Mutating an antibody Fv against an ANR family regulator

The target is an ANR family transcriptional regulator from Haemophilus parahaemolyticus, possibly just one domain of it. The site is a largely helical surface beside an N-terminal loop.

Target sequence: MQPLKNFTTLLESPEAYNARVRAVHLEKMAAREEKDKPRRHKLYTEAAELWEKAKALKQCADLMAYCERRKAYCLSTAALASK

Starting Fv: VH: QVQLQQSDAELVKPGASVKISCKASGYSITGFDIHWVKQKPEQGLEWIGYIYPYDGDTKYNEKFKGKATLTADKSSSTAYMQLNSLTSEDSAVYFCKMDSFDYWGQGTTLTVSS VL: DIVMTQSQKFMSTSLGNRVSVTCKASQNIHPELAWFQQKPGQSPKTLIYSASKRYSGVPDRFTGSGSGTDFTLTINNVQSEDLAEYFCQQEINYPWTFGGGTKLEIK

Antibody residues carry H: for the heavy chain or L: for the light, and unprefixed residues belong to the target. Numbering runs sequentially along each chain. All structures here are modeled, so every effect on binding is a prediction, not a measurement.

At the start, the heavy chain meets L10 in the loop, a helix bearing R20, V24 and K28, and a helical stretch from D62 to R70. The light chain covers R69 to L80.

1. H:F101->Y, in CDR-H3, ranks lower than the starting design. The phenylalanine packs against L10 and Y66, whereas tyrosine moves to D62 and L63, and neighboring H:S100 loses its backbone hydrogen bond to R69. The added hydroxyl may fit poorly in this largely nonpolar spot.

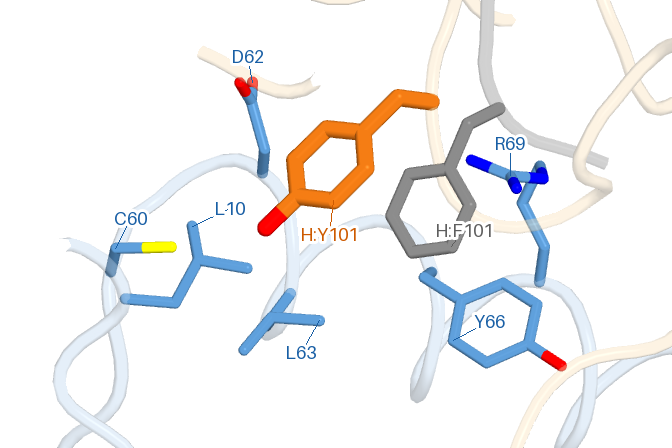
H:F101->Y near L10, D62, L63 and Y66, with the old side chain gray, the new one orange and target residues blue. In every panel, a dashed line is a polar contact in that particular model; the text goes by what most predictions agree on, which may be fewer bonds.

2. H:D99->T, also in CDR-H3, brings a large predicted loss. Aspartate forms a salt bridge with R70 and both touches and hydrogen-bonds to Y66. Threonine is uncharged and cannot keep that bridge, a plausible cause, though the variant has no reliable binding geometry to inspect.

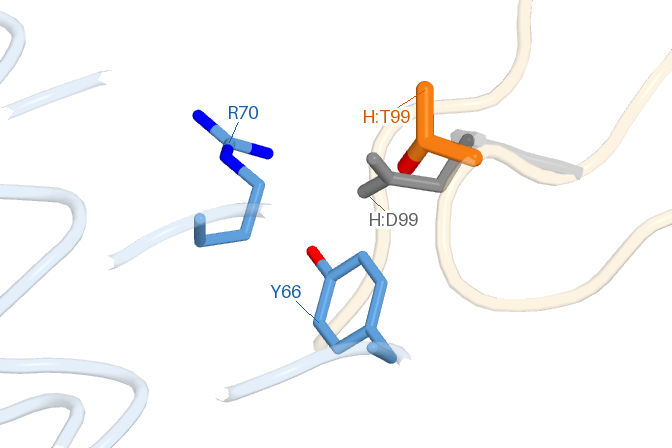
H:D99->T laid onto the earlier design's pose, beside Y66 and R70.

3. H:F101->L gives a better predicted binder and becomes the running best. Leucine keeps the contact with Y66 but gives up L10, so extra contacts do not explain the gain. A smaller, flexible hydrophobic side chain may simply fit more easily than a ring.

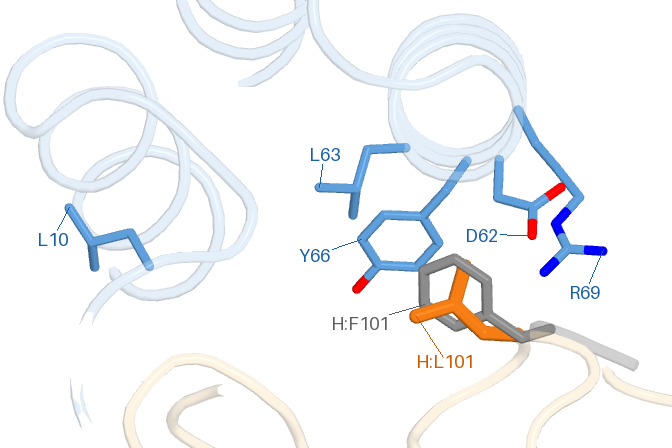
H:F101->L among L10, D62, L63, Y66 and R69.

4. Together, H:S28->D, H:Y50->V, L:E32->K and L:S50->R rank far worse, and the complex cannot be modeled with confidence. Previously L:E32 rests on Y73, H:Y50 and L:S50 graze K28 and R69 respectively, and H:S28 has no lasting partner. New positive charges near an arginine-rich helix could be unfavorable, but no mutation can be blamed individually.

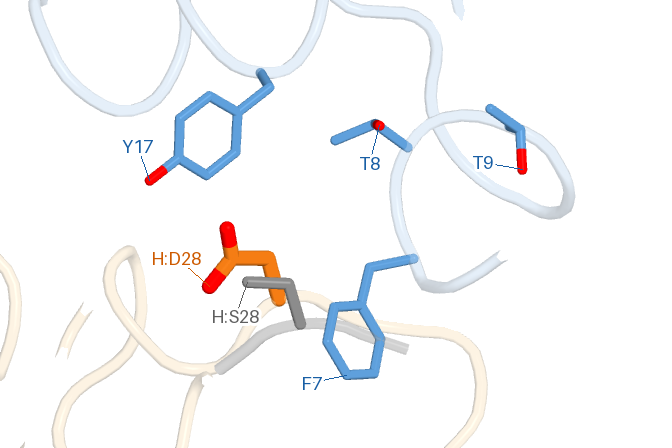
H:S28->D with F7, T8, T9 and Y17.

5. With H:L101->P, the predicted loss is large. Proline lies against D62 and L63 instead of Y66. H:D99 also lets go of Y66, and H:S100 loses its backbone hydrogen bond to R69. New contacts, including a salt bridge from H:D99 to R69, do not compensate. Proline's constrained backbone probably reshapes CDR-H3.

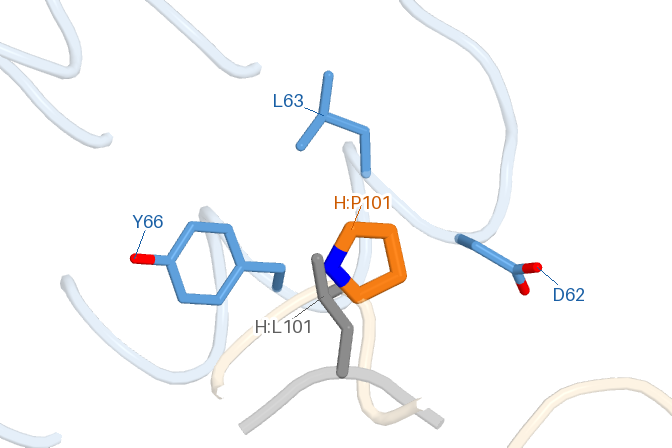
H:L101->P beside D62, L63 and Y66.

6. L:E32->M, in CDR-L1, is a predicted gain and is carried forward. Glutamate lies against Y73 without a salt bridge, while methionine covers both Y73 and A72. An uncharged, flexible side chain likely suits this nonpolar patch better. Elsewhere, H:D33 pairs with R70, H:D55 pairs with K28, and H:S100 settles against Y66.

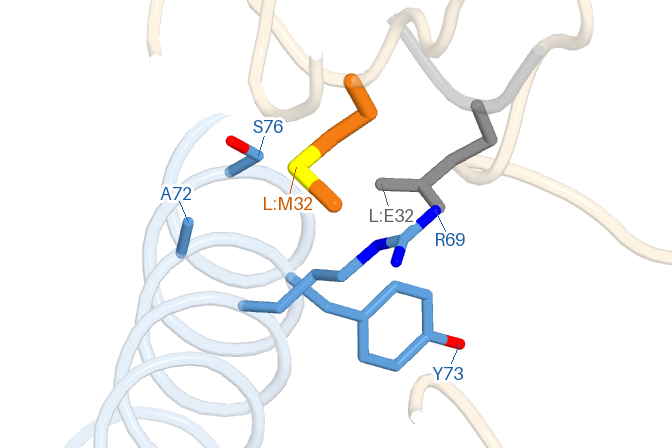
L:E32->M with R69, A72, Y73 and S76.

7. The variant with H:G31->M, H:D99->Y, H:Y103->H and L:I92->H ranks lower than the running best. Methionine adds packing on Y17 and V21. Tyrosine at H:99 hydrogen-bonds to R69 and R70 but cannot replace the salt bridge. H:H103 loses the hydrogen bond to D62, and L:H92 only brushes the helix where isoleucine packed on S76. The Fv shifts, and H:F32 leaves Y66. These losses may outweigh the additions, though their shares cannot be separated.

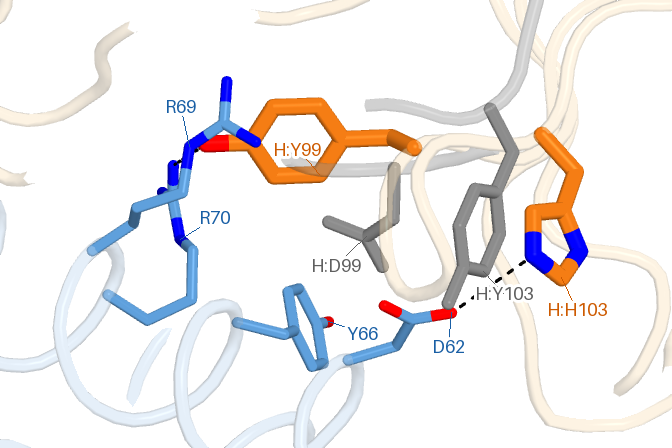
H:D99->Y and H:Y103->H near D62, Y66, R69 and R70.

8. H:G31->F, H:D99->E, L:H30->G and L:N93->Q together rank higher, making a new running best. In CDR-H1, phenylalanine trades glycine's backbone hydrogen bond to R20 for packing across Y17, V21 and H25. Glutamate keeps the R70 salt bridge, although it loses Y66 and approaches the like-charged E27. L:H30 only skimmed S76, and neither new light-chain residue has a steady contact. Nearby, H:Y52 gains a hydrogen bond to H25, H:F32 reaches L10, and H:D33 replaces H:D55 in pairing with K28. The new aromatic packing is an appealing explanation, but it is not tested alone.

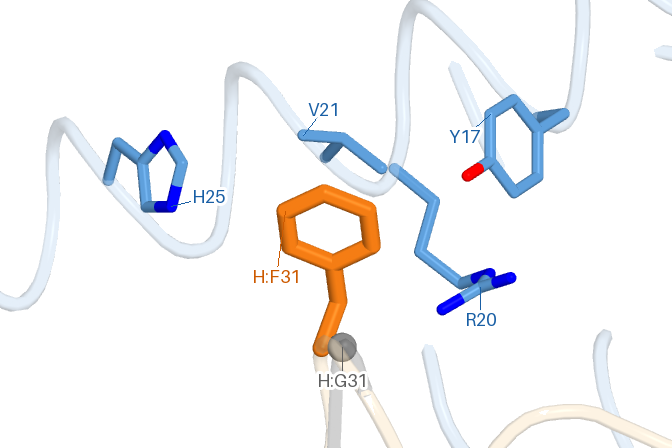
H:G31->F with Y17, R20, V21 and H25, the old binder laid onto the new pose.

9. H:Y54->F, in CDR-H2, leaves the ranking essentially unchanged, so the tyrosine stays. Either ring packs against H25, which suggests that the hydroxyl contributes little here.

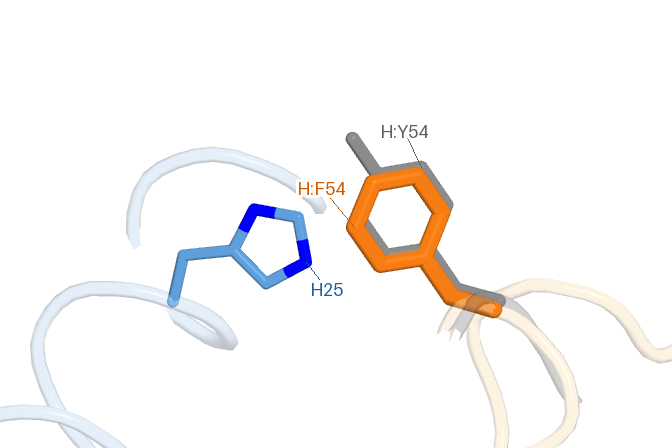
H:Y54->F next to H25.

10. Combining H:F32->S, H:L101->A, L:Y49->S and L:Y55->W makes a much poorer predicted binder. H:F32 spans L10, R20, L63 and Y66, but serine retains only Y66. Leucine by now touches L10, D62 and Y66, none of which alanine holds. L:S49 keeps R69 but loses A65, and L:W55 lies on R69 where tyrosine skirted D62. The Fv changes position, probably because so much hydrophobic bulk disappears at once.

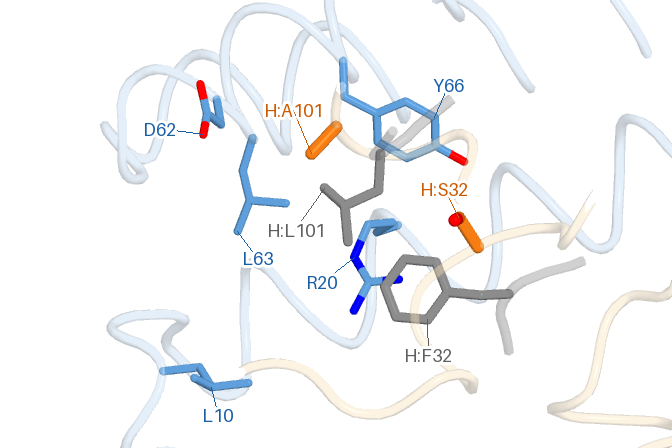
H:F32->S and H:L101->A amid L10, R20, D62, L63 and Y66.

11. A large predicted loss follows H:F32->Y, H:S100->E, L:N28->V and L:E91->W. The Fv moves, and H:Y32 abandons L10, L63 and Y66 for L11, E12 and Y17. H:S100 hydrogen-bonds to R69 and R70, whereas glutamate there pairs with R20 and hydrogen-bonds to Y66. L:W91 packs on R69 in place of a salt bridge, and L:V28 loses a marginal contact with L80. The new polar bonds apparently cannot make up for releasing L10 and loosening the hold on R69.

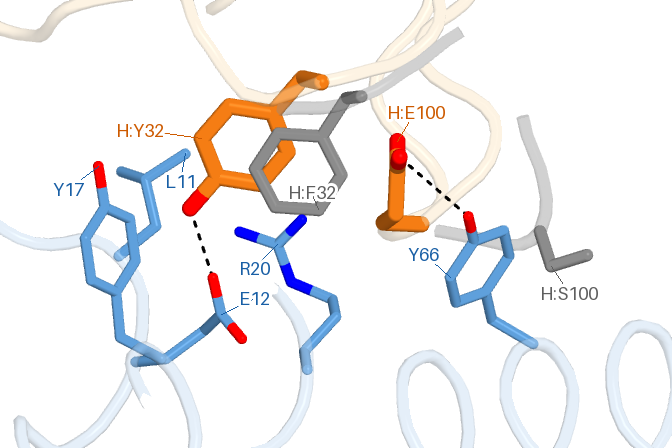
H:F32->Y and H:S100->E with L11, E12, Y17, R20 and Y66, the old binder laid onto the new pose.

12. H:F31->Y, H:Y52->F, H:S100->P and L:I92->T rank much lower, with no dependable model of the complex. All alter residues that touch the target. H:F31 gains a polar group near Y17 and V21, H:Y52 loses the hydroxyl available to bond with H25, and proline removes serine's hydroxyl and backbone NH near R69 and R70. Threonine offers S76, T77 and L80 less nonpolar surface. Which matters most is unresolved.

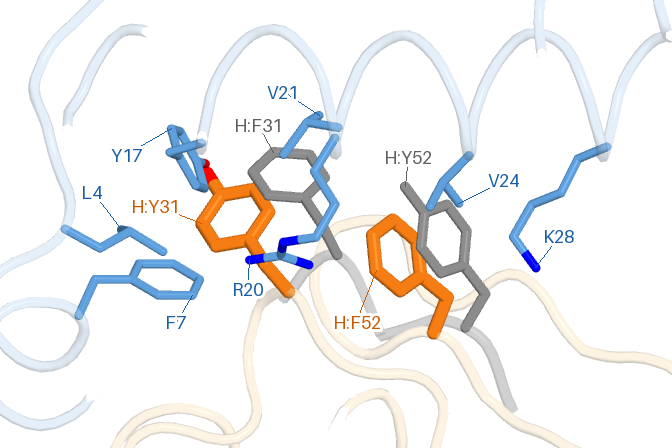
H:F31->Y and H:Y52->F near Y17, R20, V21, V24 and K28.

13. The set H:G26->A, H:Y52->I, H:D102->H and L:M32->V is a far poorer predicted binder. H:I52 loses tyrosine's contacts with V24, H25 and K28. H:H102 reduces the salt bridge with R69 to a hydrogen bond and packing, and the shorter L:V32 keeps Y73 but not A72 or S76. H:26 stays peripheral. As the Fv shifts, H:V2 and H:Y27 release L10, leaving several possible causes.

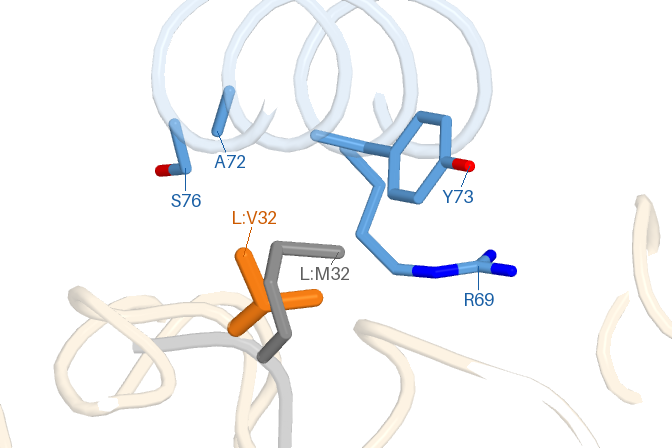
L:M32->V beside R69, A72, Y73 and S76.

14. H:Y52->I by itself ranks far worse. Isoleucine makes no stable contact, so the packing on V24, H25 and K28 and the hydrogen bond to H25 all vanish. H:F31 and H:Y54 also leave H25, and H:D33 loses its bridge to K28. The tyrosine seems to organize this whole patch. Its replacement could account for the loss in variant 13, though that does not clear the other mutations there.

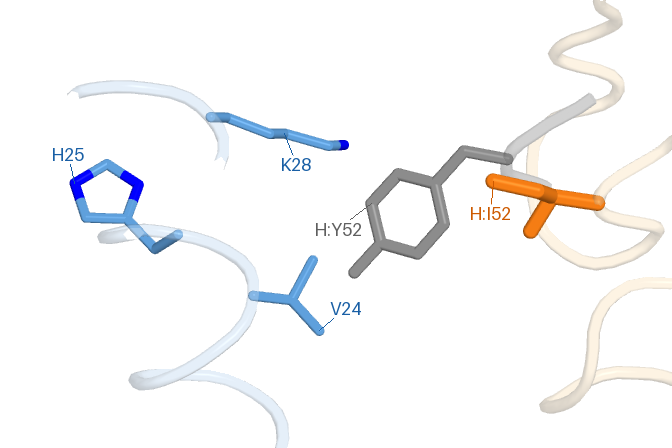
H:Y52->I facing V24, H25 and K28.

15. For H:Y50->H, H:L101->P, L:P31->H and L:S56->G, the result is a large predicted loss. Proline keeps D62 but loses L10 and Y66, and H:S100 again loses its backbone hydrogen bond to R69. The other mutations remove only glancing contacts with K28, S76 and D62. Given variant 5, H:P101 is the likeliest cause.

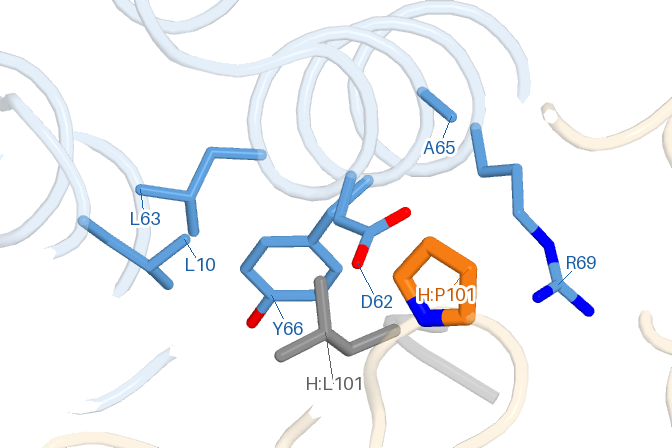
H:L101->P with L10, D62, L63, A65, Y66 and R69.

The best design overall is variant 8, which carries H:G31->F, H:D99->E, H:F101->L, L:H30->G, L:E32->M and L:N93->Q. It ranks far higher than the start, and its interface is modeled with confidence.

Final Fv: VH: QVQLQQSDAELVKPGASVKISCKASGYSITFFDIHWVKQKPEQGLEWIGYIYPYDGDTKYNEKFKGKATLTADKSSSTAYMQLNSLTSEDSAVYFCKMESLDYWGQGTTLTVSS VL: DIVMTQSQKFMSTSLGNRVSVTCKASQNIGPMLAWFQQKPGQSPKTLIYSASKRYSGVPDRFTGSGSGTDFTLTINNVQSEDLAEYFCQQEIQYPWTFGGGTKLEIK

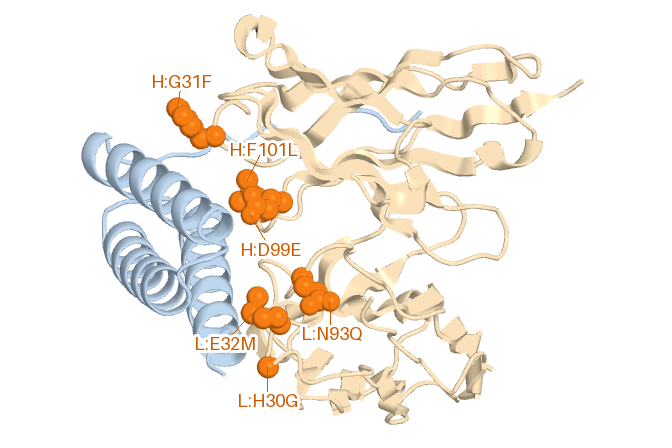
The whole final complex, with the target pale blue, the binder pale orange and side chains that differ from the start as orange spheres.

The predictions favor a binder that combines nonpolar packing with well-placed acids. Around L10 and Y66, they prefer leucine at H:101, alongside phenylalanine at H:32. On the helix from Y17 to K28, they favor tyrosine at H:52 and accept either tyrosine or phenylalanine at H:54. Phenylalanine at H:31 fits there too, though its support comes from a combined variant.

R70 appears to want an acidic partner at H:99. R69 is held by H:D102, L:E91 and the backbone of H:S100, none of which is mutated alone. Over A72 and Y73, methionine at L:32 is preferred to glutamate.

The models argue against proline or tyrosine at H:101, threonine at H:99 and isoleucine at H:52. More tentatively, they discourage stripping bulk from around L10 and Y66, or giving up the salt bridges to R69 and R70 for neutral contacts.